# An antibody Fv against a leucine-rich repeat protein from Blautia obeum

The surface this antibody covers has two parts: a patch of loops, where basic side chains lie among a leucine, a glutamine and a tyrosine, and a neighboring helical stretch that is also rich in positive charge. It belongs to a leucine-rich repeat domain-containing protein from Blautia obeum, and our sequence may be just one domain of it.

Target: MSSVKVGRSVRLIGKQCFYGCKKLRTLNIQSPGLSQKYTGSNAFKGTPAKMKVYVPRKQAKNYKKLFLKRGMRKTVTFKGIR

Starting Fv: VH: QVQLQQSGAELARPGASVKLSCKASGYTDTFLVISWVKQRTGQGLEWIGENFIFINVVYHNEKFRGKATLTADKSSSTAYVQLSSLTSEDSAVYFCARLPEDGGSAYWGQGTLVTVSA VL: DVLMTQTPLSLPVSLGDQASISCRSSQSLLDTQGNNYLEWYLQKPGQSPKLLIYKASNRASGVPDRFSGSGSGTDFTLKISRVEAEDLGVYYCFQQLEESSTFGGGTKLEIK

In silico complex, binder last:
């Protein structure tokens, strides 16, 4: 699976949800409602260094910090979109 | 407005099980998390866990693993806690609550008294 | 587990006094957005708890402005600027930063 969309109404990303998903190239986060409590431990651990992550513009700084805390590589391309 | 209606008082003997209910109404979205809280007479509040009613996810206090089992019936918007292998230590009031998420609102049930007596 | 320690356990006051209650957590309660996931509740005898403060410093709807919350990270304070009879009861702090949540042990506010 190389592309994943997280829809606008999603408020929970489970523990290890994308753990070890080495084929993941594009992550489109449409949800503005993600939080630290409901974004599980290691959710993004083992995802690729070369990944494109799209998030709502208002959330871009906050989601970058959150996703790094949940195992995402700091080398990914991270972009705020409308 | 959100209302949480809890089931009535329970009287049980040691070793039995009881199942308490908490029916939610008046909510407007499908992300509904119901917490369970224990309070023994004259003592403090203890968080048991919480249930994401519509997606069947439970976050649990490890102290209560094996003692308290959280379930839900999403068609009736009802959360449950089942207490197993009852002892006198389980005699308490059990609250359900919708605790604040991003907003500043919390809603509490009226509490259910469980009495474990030989 | 995040341990929550409240002091004092009992706080005798006269009506009109200022009251101050401390809550300390064993781990930081700051999330990645800089919000402290710390709440304060009041429970009167025979009643369900009532939310006073959320995210460390925001008053819940309908809570008088004599209640204020402050602090960040691991040290938090609830202040009541002028205690009224309706403020008597047990105060609890509560953290819900991660998957497991914890109440403090409680502080009883009572008449001297």
């Amino acid at each position: 699976m190389s592309s994943v969309k997280v829809g606008r109404s999603v408020r929970l990303i489970g523990k290890q949800c994308f753990y070890g998903c080495k084929k993941l190239r594009t992550l489109n986060i449409q949800s503005p409602g993600l939080s630290q409590k409901y974004t599980g431990s290691n959710a993004f651990k083992g995802t690729p260094a070369k990944m494109k992550v799209y998030v709502p513009r208002k959330q871009a700084k906050n989601y970058k910090k959150l996703f790094l805390k949940r195992g995402m590589r700091k080398t990914v391309t991270f972009k705020g979109i409308r | 407005q959100v209302q949480l209606q809890q089931s009535g008082a329970e009287l049980a003997r040691p070793g039995a099980s009881v199942k308490l209910s908490c029916k939610a109404s008046g909510y407007t979205d499908t992300f509904l998390v119901i917490s369970w809280v224990k309070q023994r007479t004259g003592q403090g509040l203890e968080w048991i866990g919480e249930n994401f009613i519509f997606i069947n996810v439970v976050y649990h206090n490890e102290k209560f693993r094996g003692k308290a089992t959280l379930t839900a019936d999403k068609s009736s918007s009802t959360a449950y806690v089942q207490l197993s292998s009852l002892t006198s230590e389980d005699s308490a009031v059990y609250f359900c609550a919708r605790l604040p998420e991003d907003g500043g609102s919390a809603y509490w049930g009226q509490g259910t008294l469980v009495t474990v007596s030989a | 587990d995040v341990l929550m320690t409240q002091t004092p356990l009992s706080l005798p006051v006269s009506l009109g006094d200022q009251a101050s209650i401390s809550c300390r957590s064993s781990q930081s309660l700051l999330d990645t957005q800089g919000n402290n996931y710390l709440e304060w509740y009041l429970q009167k005898p025979g009643q369900s708890p009532k939310l006073l403060i959320y995210k460390a410093s925001n008053r819940a709807s309908g809570v008088p402005d004599r209640f204020s919350g402050s602090g960040s990270g691991t040290d938090f304070t609830l202040k009541i600027s002028r205690v009224e009879a309706e403020d008597l009861g047990v105060y609890y702090c509560f953290q819900q930063l991660e998957e497991s949540s914890t109440f403090g042990g409680g502080t009883k506010l009572e008449i001297k």

Every structure and binding effect here is a model's prediction, and none is an experimental result. Numbering runs sequentially along each chain. Antibody residues are labeled VH or VL, and unlabeled residues are the target's.

In the starting model, VH covers Arg11, Leu12 and Tyr38, VL reaches Lys15, Gln36 and the helical residues from Asn62 to Arg70, and both chains meet Lys37. We compare each round with the baseline, the best design so far.

## Round 1: VL Leu97→Tyr + Glu98→Thr

With these two CDR-L3 replacements, predicted affinity falls sharply. VL Leu97 only grazes Gln36 and Lys37, while VL Glu98 hydrogen-bonds to Gln36 and forms a salt bridge with Arg70. Threonine gives up that charge, and tyrosine adds bulk. Either could be responsible, and the variant has no reliable pose to inspect.

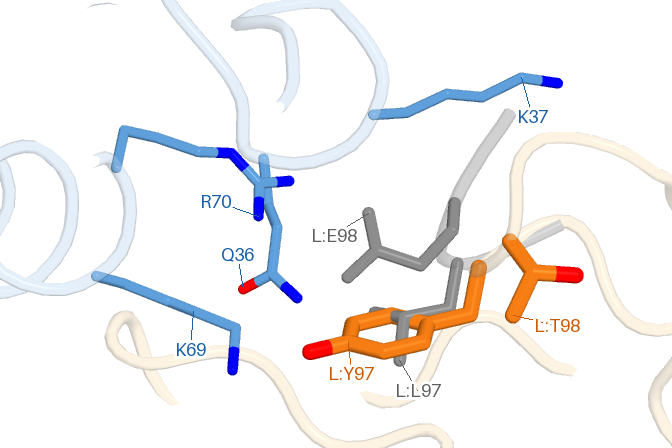
VL Leu97→Tyr + Glu98→Thr is laid onto the earlier pose near Gln36, Lys37 and Arg70, with old side chains gray, new ones orange and target residues blue. The close-ups each come from a single predicted structure, whose polar contacts are dashed; a bond that most other predictions lack is treated as absent in the text.

## Round 2: VL Ser101→Gly

This replacement is computed to be unfavorable. VL Ser101 makes only marginal contact with Lys37, and the glycine variant cannot be placed with confidence. Glycine may loosen CDR-L3, but the contacts alone do not explain the loss.

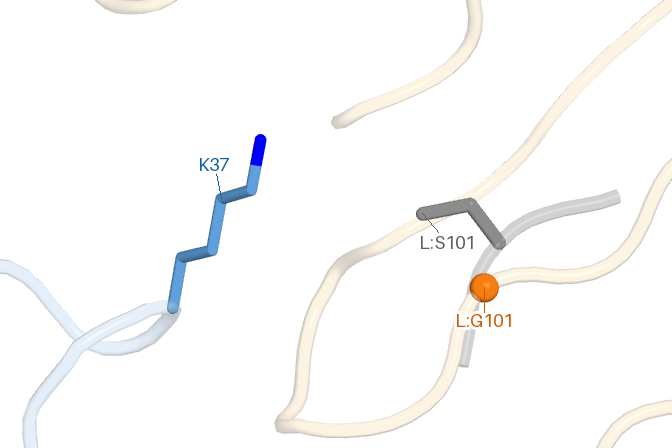
VL Ser101→Gly is shown with Lys37.

## Round 3: VH Phe31→Ile + VL Glu99→Asp

The pair scores far below the baseline. VH Phe31, in CDR-H1, rests against Arg11 and Tyr38, partners well suited to a flat aromatic ring, and VL Glu99 forms a salt bridge with Lys15. Isoleucine removes the ring and aspartate shortens the acid's reach. The new pose is uncertain, and we cannot separate the two effects.

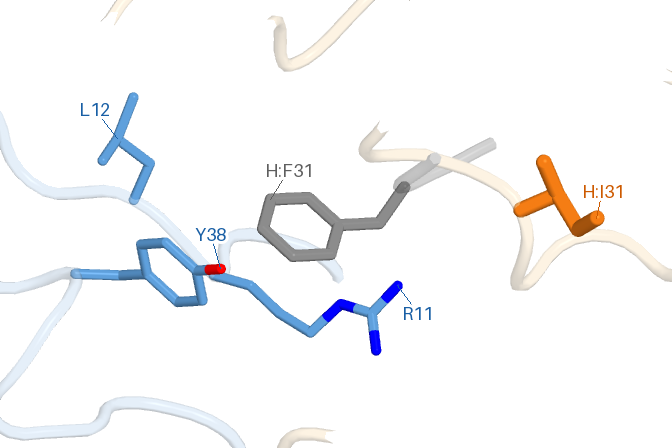
VH Phe31→Ile is laid onto the earlier pose beside Arg11, Leu12 and Tyr38.

## Round 4: VL Asp31→Thr

The threonine variant is predicted to bind much more weakly. VL Asp31, in CDR-L1, lies against Gln36, and without it no dependable pose emerges. That modest contact hardly accounts for so large a loss. Perhaps the aspartate shapes its loop, or its charge suits this basic surface.

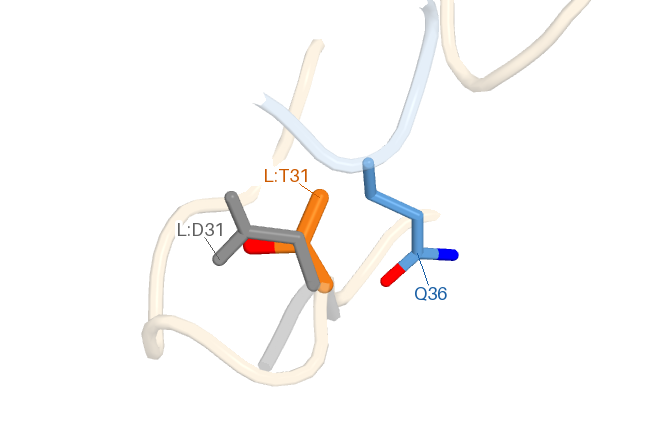
VL Asp31→Thr is shown with Gln36.

## Round 5: VH Phe31→Ile + VL Asp31→Asn

This combination underperforms badly in silico. It removes the ring that meets Arg11 and Tyr38, along with the charge next to Gln36, and leaves the pose unresolved. Both positions have now figured in two large losses, although VH Phe31 has not been changed alone.

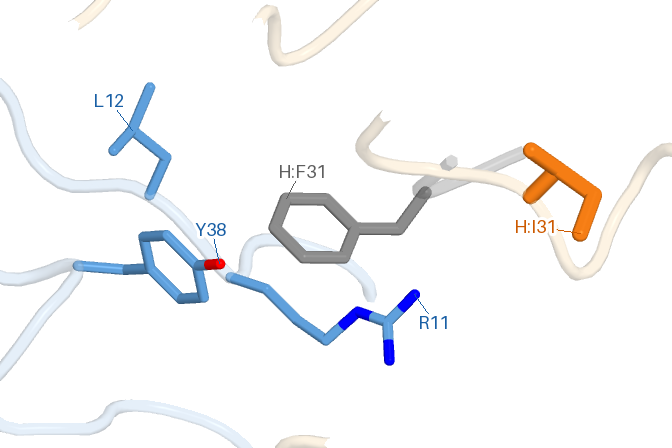
VH Phe31→Ile is overlaid on the earlier pose with Arg11, Leu12 and Tyr38.

## Round 6: VL Leu97→Ala

Predicted affinity falls steeply with alanine here. VL Leu97 scarcely reaches Gln36 and Lys37, yet trimming it leaves no credible pose. We might infer that leucine supports the shape of CDR-L3, which could also bear on the loss in round 1.

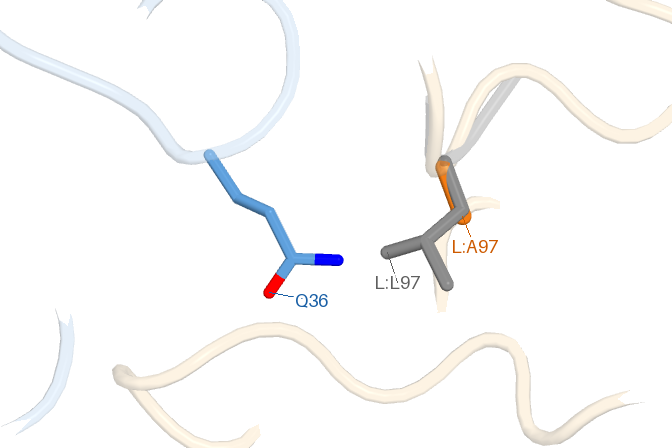
VL Leu97→Ala is shown near Gln36.

## Round 7: VL Leu30→Gln

This variant scores about level with the baseline. Neither side chain at this CDR-L1 position keeps a contact with the target. Nearby, VL Gln33 gains a hydrogen bond to Asn62, without evident benefit, and we keep the starting design.

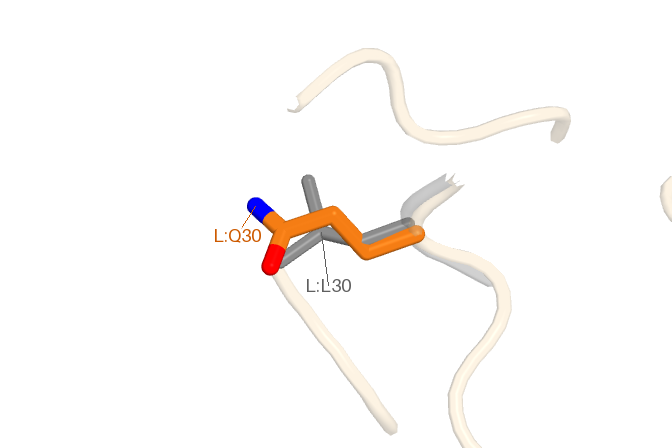
VL Leu30→Gln is shown, with no target residue close enough to draw.

## Round 8: VH Phe52→Leu

Leucine at this CDR-H2 position is computed to be favorable. It nestles against Leu12 and Tyr38, just as phenylalanine does, and VH Glu50 now gains a hydrogen bond to Tyr38. A plausible reading is that the smaller side chain preserves the hydrophobic contact while letting Tyr38 settle toward the glutamate. This becomes our baseline.

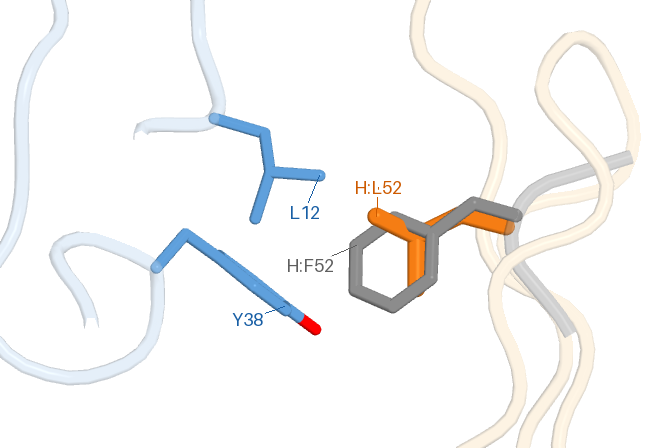
VH Phe52→Leu is shown with Leu12 and Tyr38.

## Round 9: VH Glu101→Tyr

Predicted affinity rises with this CDR-H3 replacement. The glutamate's salt bridge with Arg11 goes, and tyrosine instead lies against Ser35, Lys37 and Tyr38 and hydrogen-bonds to the backbone of Lys37. Two other residues also engage Lys37: VH Tyr59 by packing and VL Ser101 by a hydrogen bond. Even on a basic target, then, a ring that fits a loop can apparently be worth more than an ion pair. We carry the tyrosine forward.

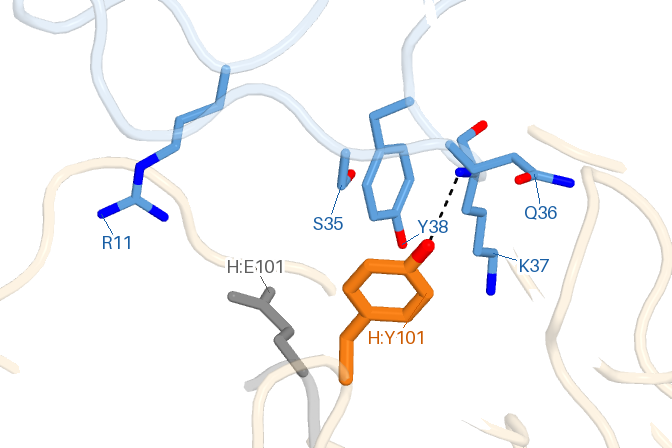
VH Glu101→Tyr is shown among Arg11, Ser35, Gln36, Lys37 and Tyr38.

## Round 10: VH Leu52→Phe + Tyr101→Asp

Together these score well below the baseline, by a large margin. Phenylalanine still contacts Leu12 and Tyr38. Aspartate restores the salt bridge with Arg11 but surrenders the tyrosine's packing and backbone hydrogen bond. The result agrees with the previous two rounds, though it cannot divide the loss between the positions.

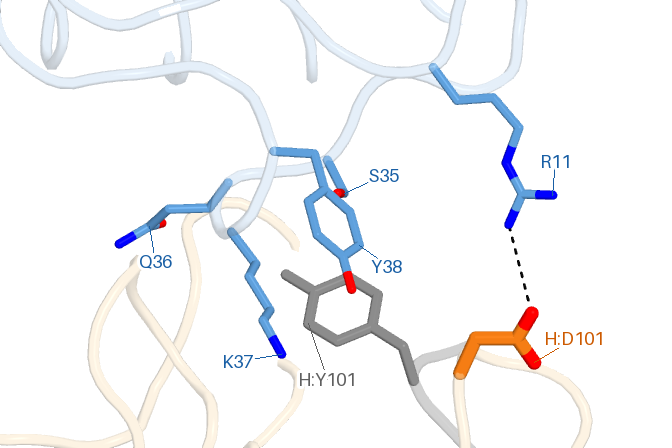
VH Tyr101→Asp is shown with Arg11, Ser35, Lys37 and Tyr38.

## Round 11: VH Tyr59→Arg + VL Thr32→Asn

The double replacement is computed to be strongly unfavorable. VH Arg59 keeps contact with Tyr38 and trades packing on Lys37 for a hydrogen bond to its backbone. VL Asn32 retains threonine's backbone hydrogen bond to Gln36 and its contacts with Lys65 and Leu66, and adds a bond to the backbone of Asn62.

However, the pose shifts, and the hydrogen bonds from VH Glu50 to Tyr38 and from VL Ser101 to Lys37 disappear. A positive charge beside Lys37 may be the trouble, but neither replacement is isolated.

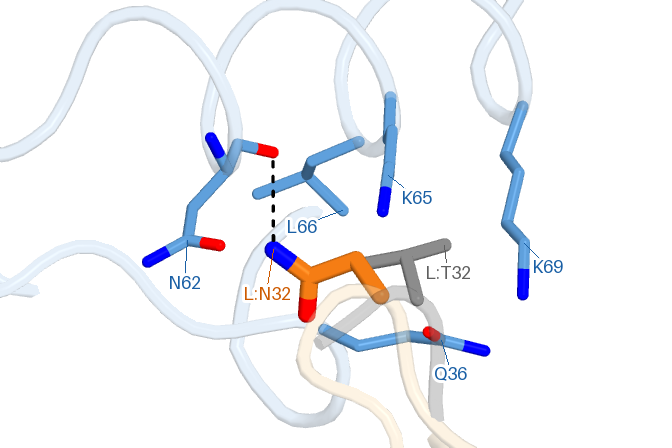
VL Thr32→Asn is shown with Gln36, Asn62, Lys65 and Leu66.

## Round 12: VH Val58→Thr + VL Glu98→Asp

Predicted affinity is essentially unchanged. VH position 58 stays clear of the target, and VL Asp98 maintains both the hydrogen bond to Gln36 and the salt bridge with Arg70. The shorter acid seems sufficient, even though VL Ser101 loses its bond to Lys37. The baseline stands.

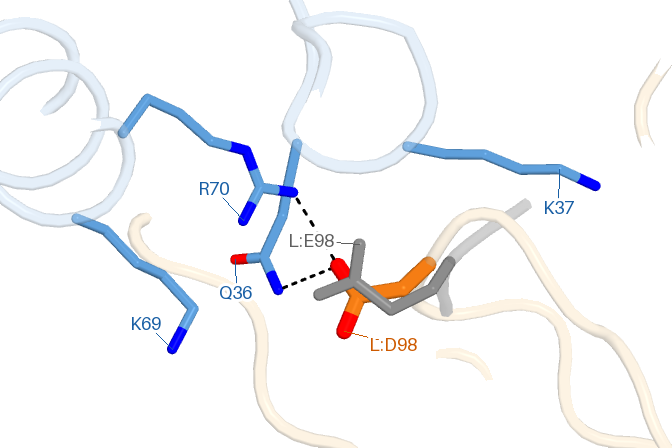
VL Glu98→Asp is shown near Gln36, Lys37, Lys69 and Arg70.

## Round 13: VH Tyr59→Phe + VL Asp31→Gln

This variant is predicted to bind far more weakly. Lacking the hydroxyl, VH Phe59 keeps Tyr38 but loses Lys37, and VH Leu52 comes away from Leu12. VL Gln31 still touches Gln36, without aspartate's charge. Either replacement could contribute, and round 4 gives us independent reason to suspect the missing aspartate.

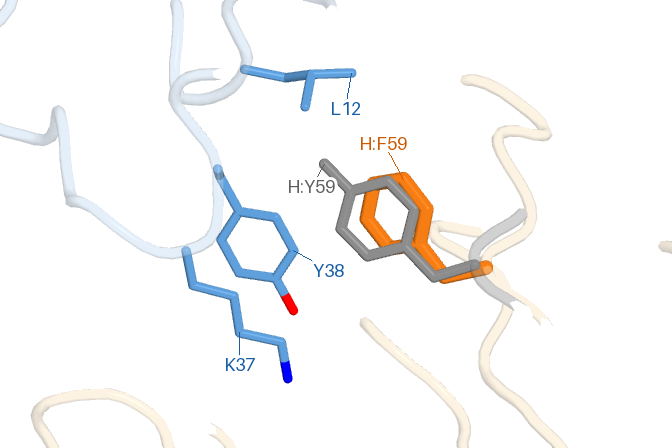
VH Tyr59→Phe is shown with Leu12, Lys37 and Tyr38.

## Round 14: VL Leu30→Gln + Gln33→Arg

This CDR-L1 pair outperforms the baseline in silico. VL Gln30 stays off the target, VL Arg33 lies against Asn62 as the glutamine does, and VL Ser101 loses its hydrogen bond to Lys37. These contacts do not explain the gain. Since VL Leu30→Gln was neutral on an earlier baseline, arginine is the likelier contributor, though it is not tested alone. We keep both.

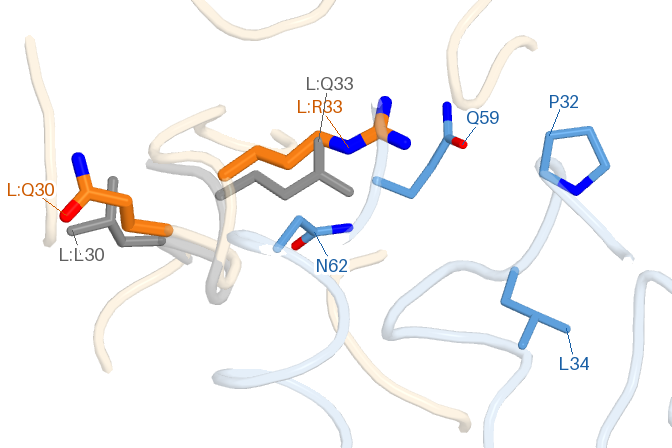
VL Leu30→Gln + Gln33→Arg is shown with Pro32, Leu34, Gln59 and Asn62.

## Round 15: VL Asp31→Ser + Thr32→Leu

Here the variant scores below the baseline. VL Ser31 all but lets go of Gln36. VL Leu32 keeps the backbone hydrogen bond to Gln36 and the contacts with Lys65 and Leu66, and reaches Lys69, but it cannot make the hydrogen bond to Asn62 that threonine has in this baseline. VH Tyr59 also slips off Lys37. The added hydrophobic contact apparently does not cover these losses.

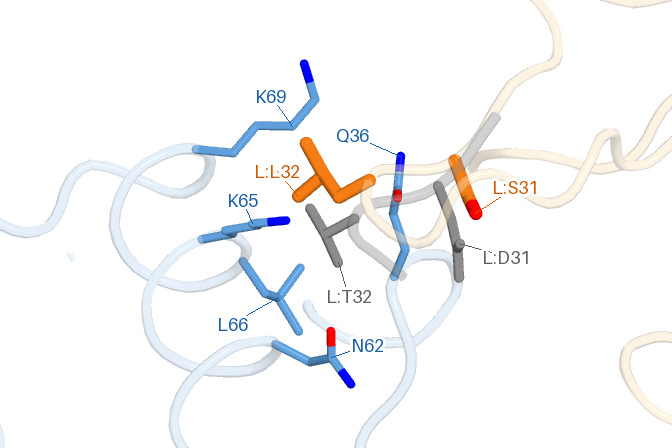
VL Asp31→Ser + Thr32→Leu is shown with Gln36, Asn62, Lys65, Leu66 and Lys69.

## Round 16: VH Val57→Ile

Isoleucine is computed to be about neutral. VH Val57 sits against Leu12, whereas the larger side chain only brushes it. The extra carbon seems to offer nothing, and valine stays.

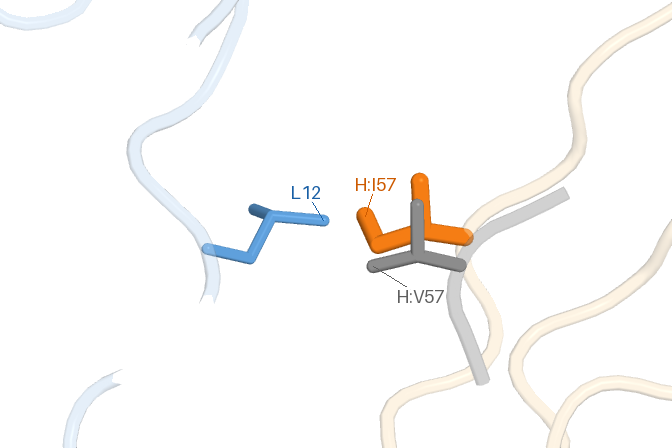
VH Val57→Ile is shown with Leu12.

## What this target wants from a binder

The best design is the one from round 14, carrying VH Phe52→Leu + Glu101→Tyr and VL Leu30→Gln + Gln33→Arg. It is predicted to bind much more tightly than the start, and its modelled interface is confident.

Final Fv: VH: QVQLQQSGAELARPGASVKLSCKASGYTDTFLVISWVKQRTGQGLEWIGENLIFINVVYHNEKFRGKATLTADKSSSTAYVQLSSLTSEDSAVYFCARLPYDGGSAYWGQGTLVTVSA VL: DVLMTQTPLSLPVSLGDQASISCRSSQSLQDTRGNNYLEWYLQKPGQSPKLLIYKASNRASGVPDRFSGSGSGTDFTLKISRVEAEDLGVYYCFQQLEESSTFGGGTKLEIK

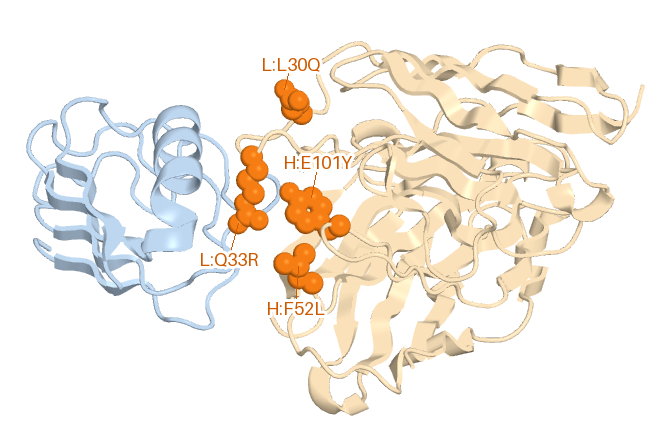
The whole final complex is shown with the target pale blue, the binder pale orange and the side chains that differ from the start as orange spheres.

The predictions favor a close fit around Lys37 and Tyr38. Tyrosine at VH 101 supplies a ring and a backbone hydrogen bond, and leucine is preferred to phenylalanine at VH 52, where it joins VH Ile55 and Val57 around Leu12. They also favor keeping VH Phe31 and Tyr59, although the evidence for those rings comes from paired replacements.

Acids serve at particular places in the model: VH Asp29 meets Arg11, VH Glu50 meets Lys37 and Tyr38, and either glutamate or aspartate at VL 98 meets Gln36 and Arg70. VL Gln96 adds a hydrogen bond to Lys37. Along Gln36 and the helix, the favored CDR-L1 has Asp31, Thr32 and, more tentatively, Arg33.

The predictions argue against returning an acid to VH 101, and against replacing VL Asp31, since every variant without it scores lower. They also discourage trimming VL Leu97 or Ser101, which seem to matter more than their slight contacts suggest.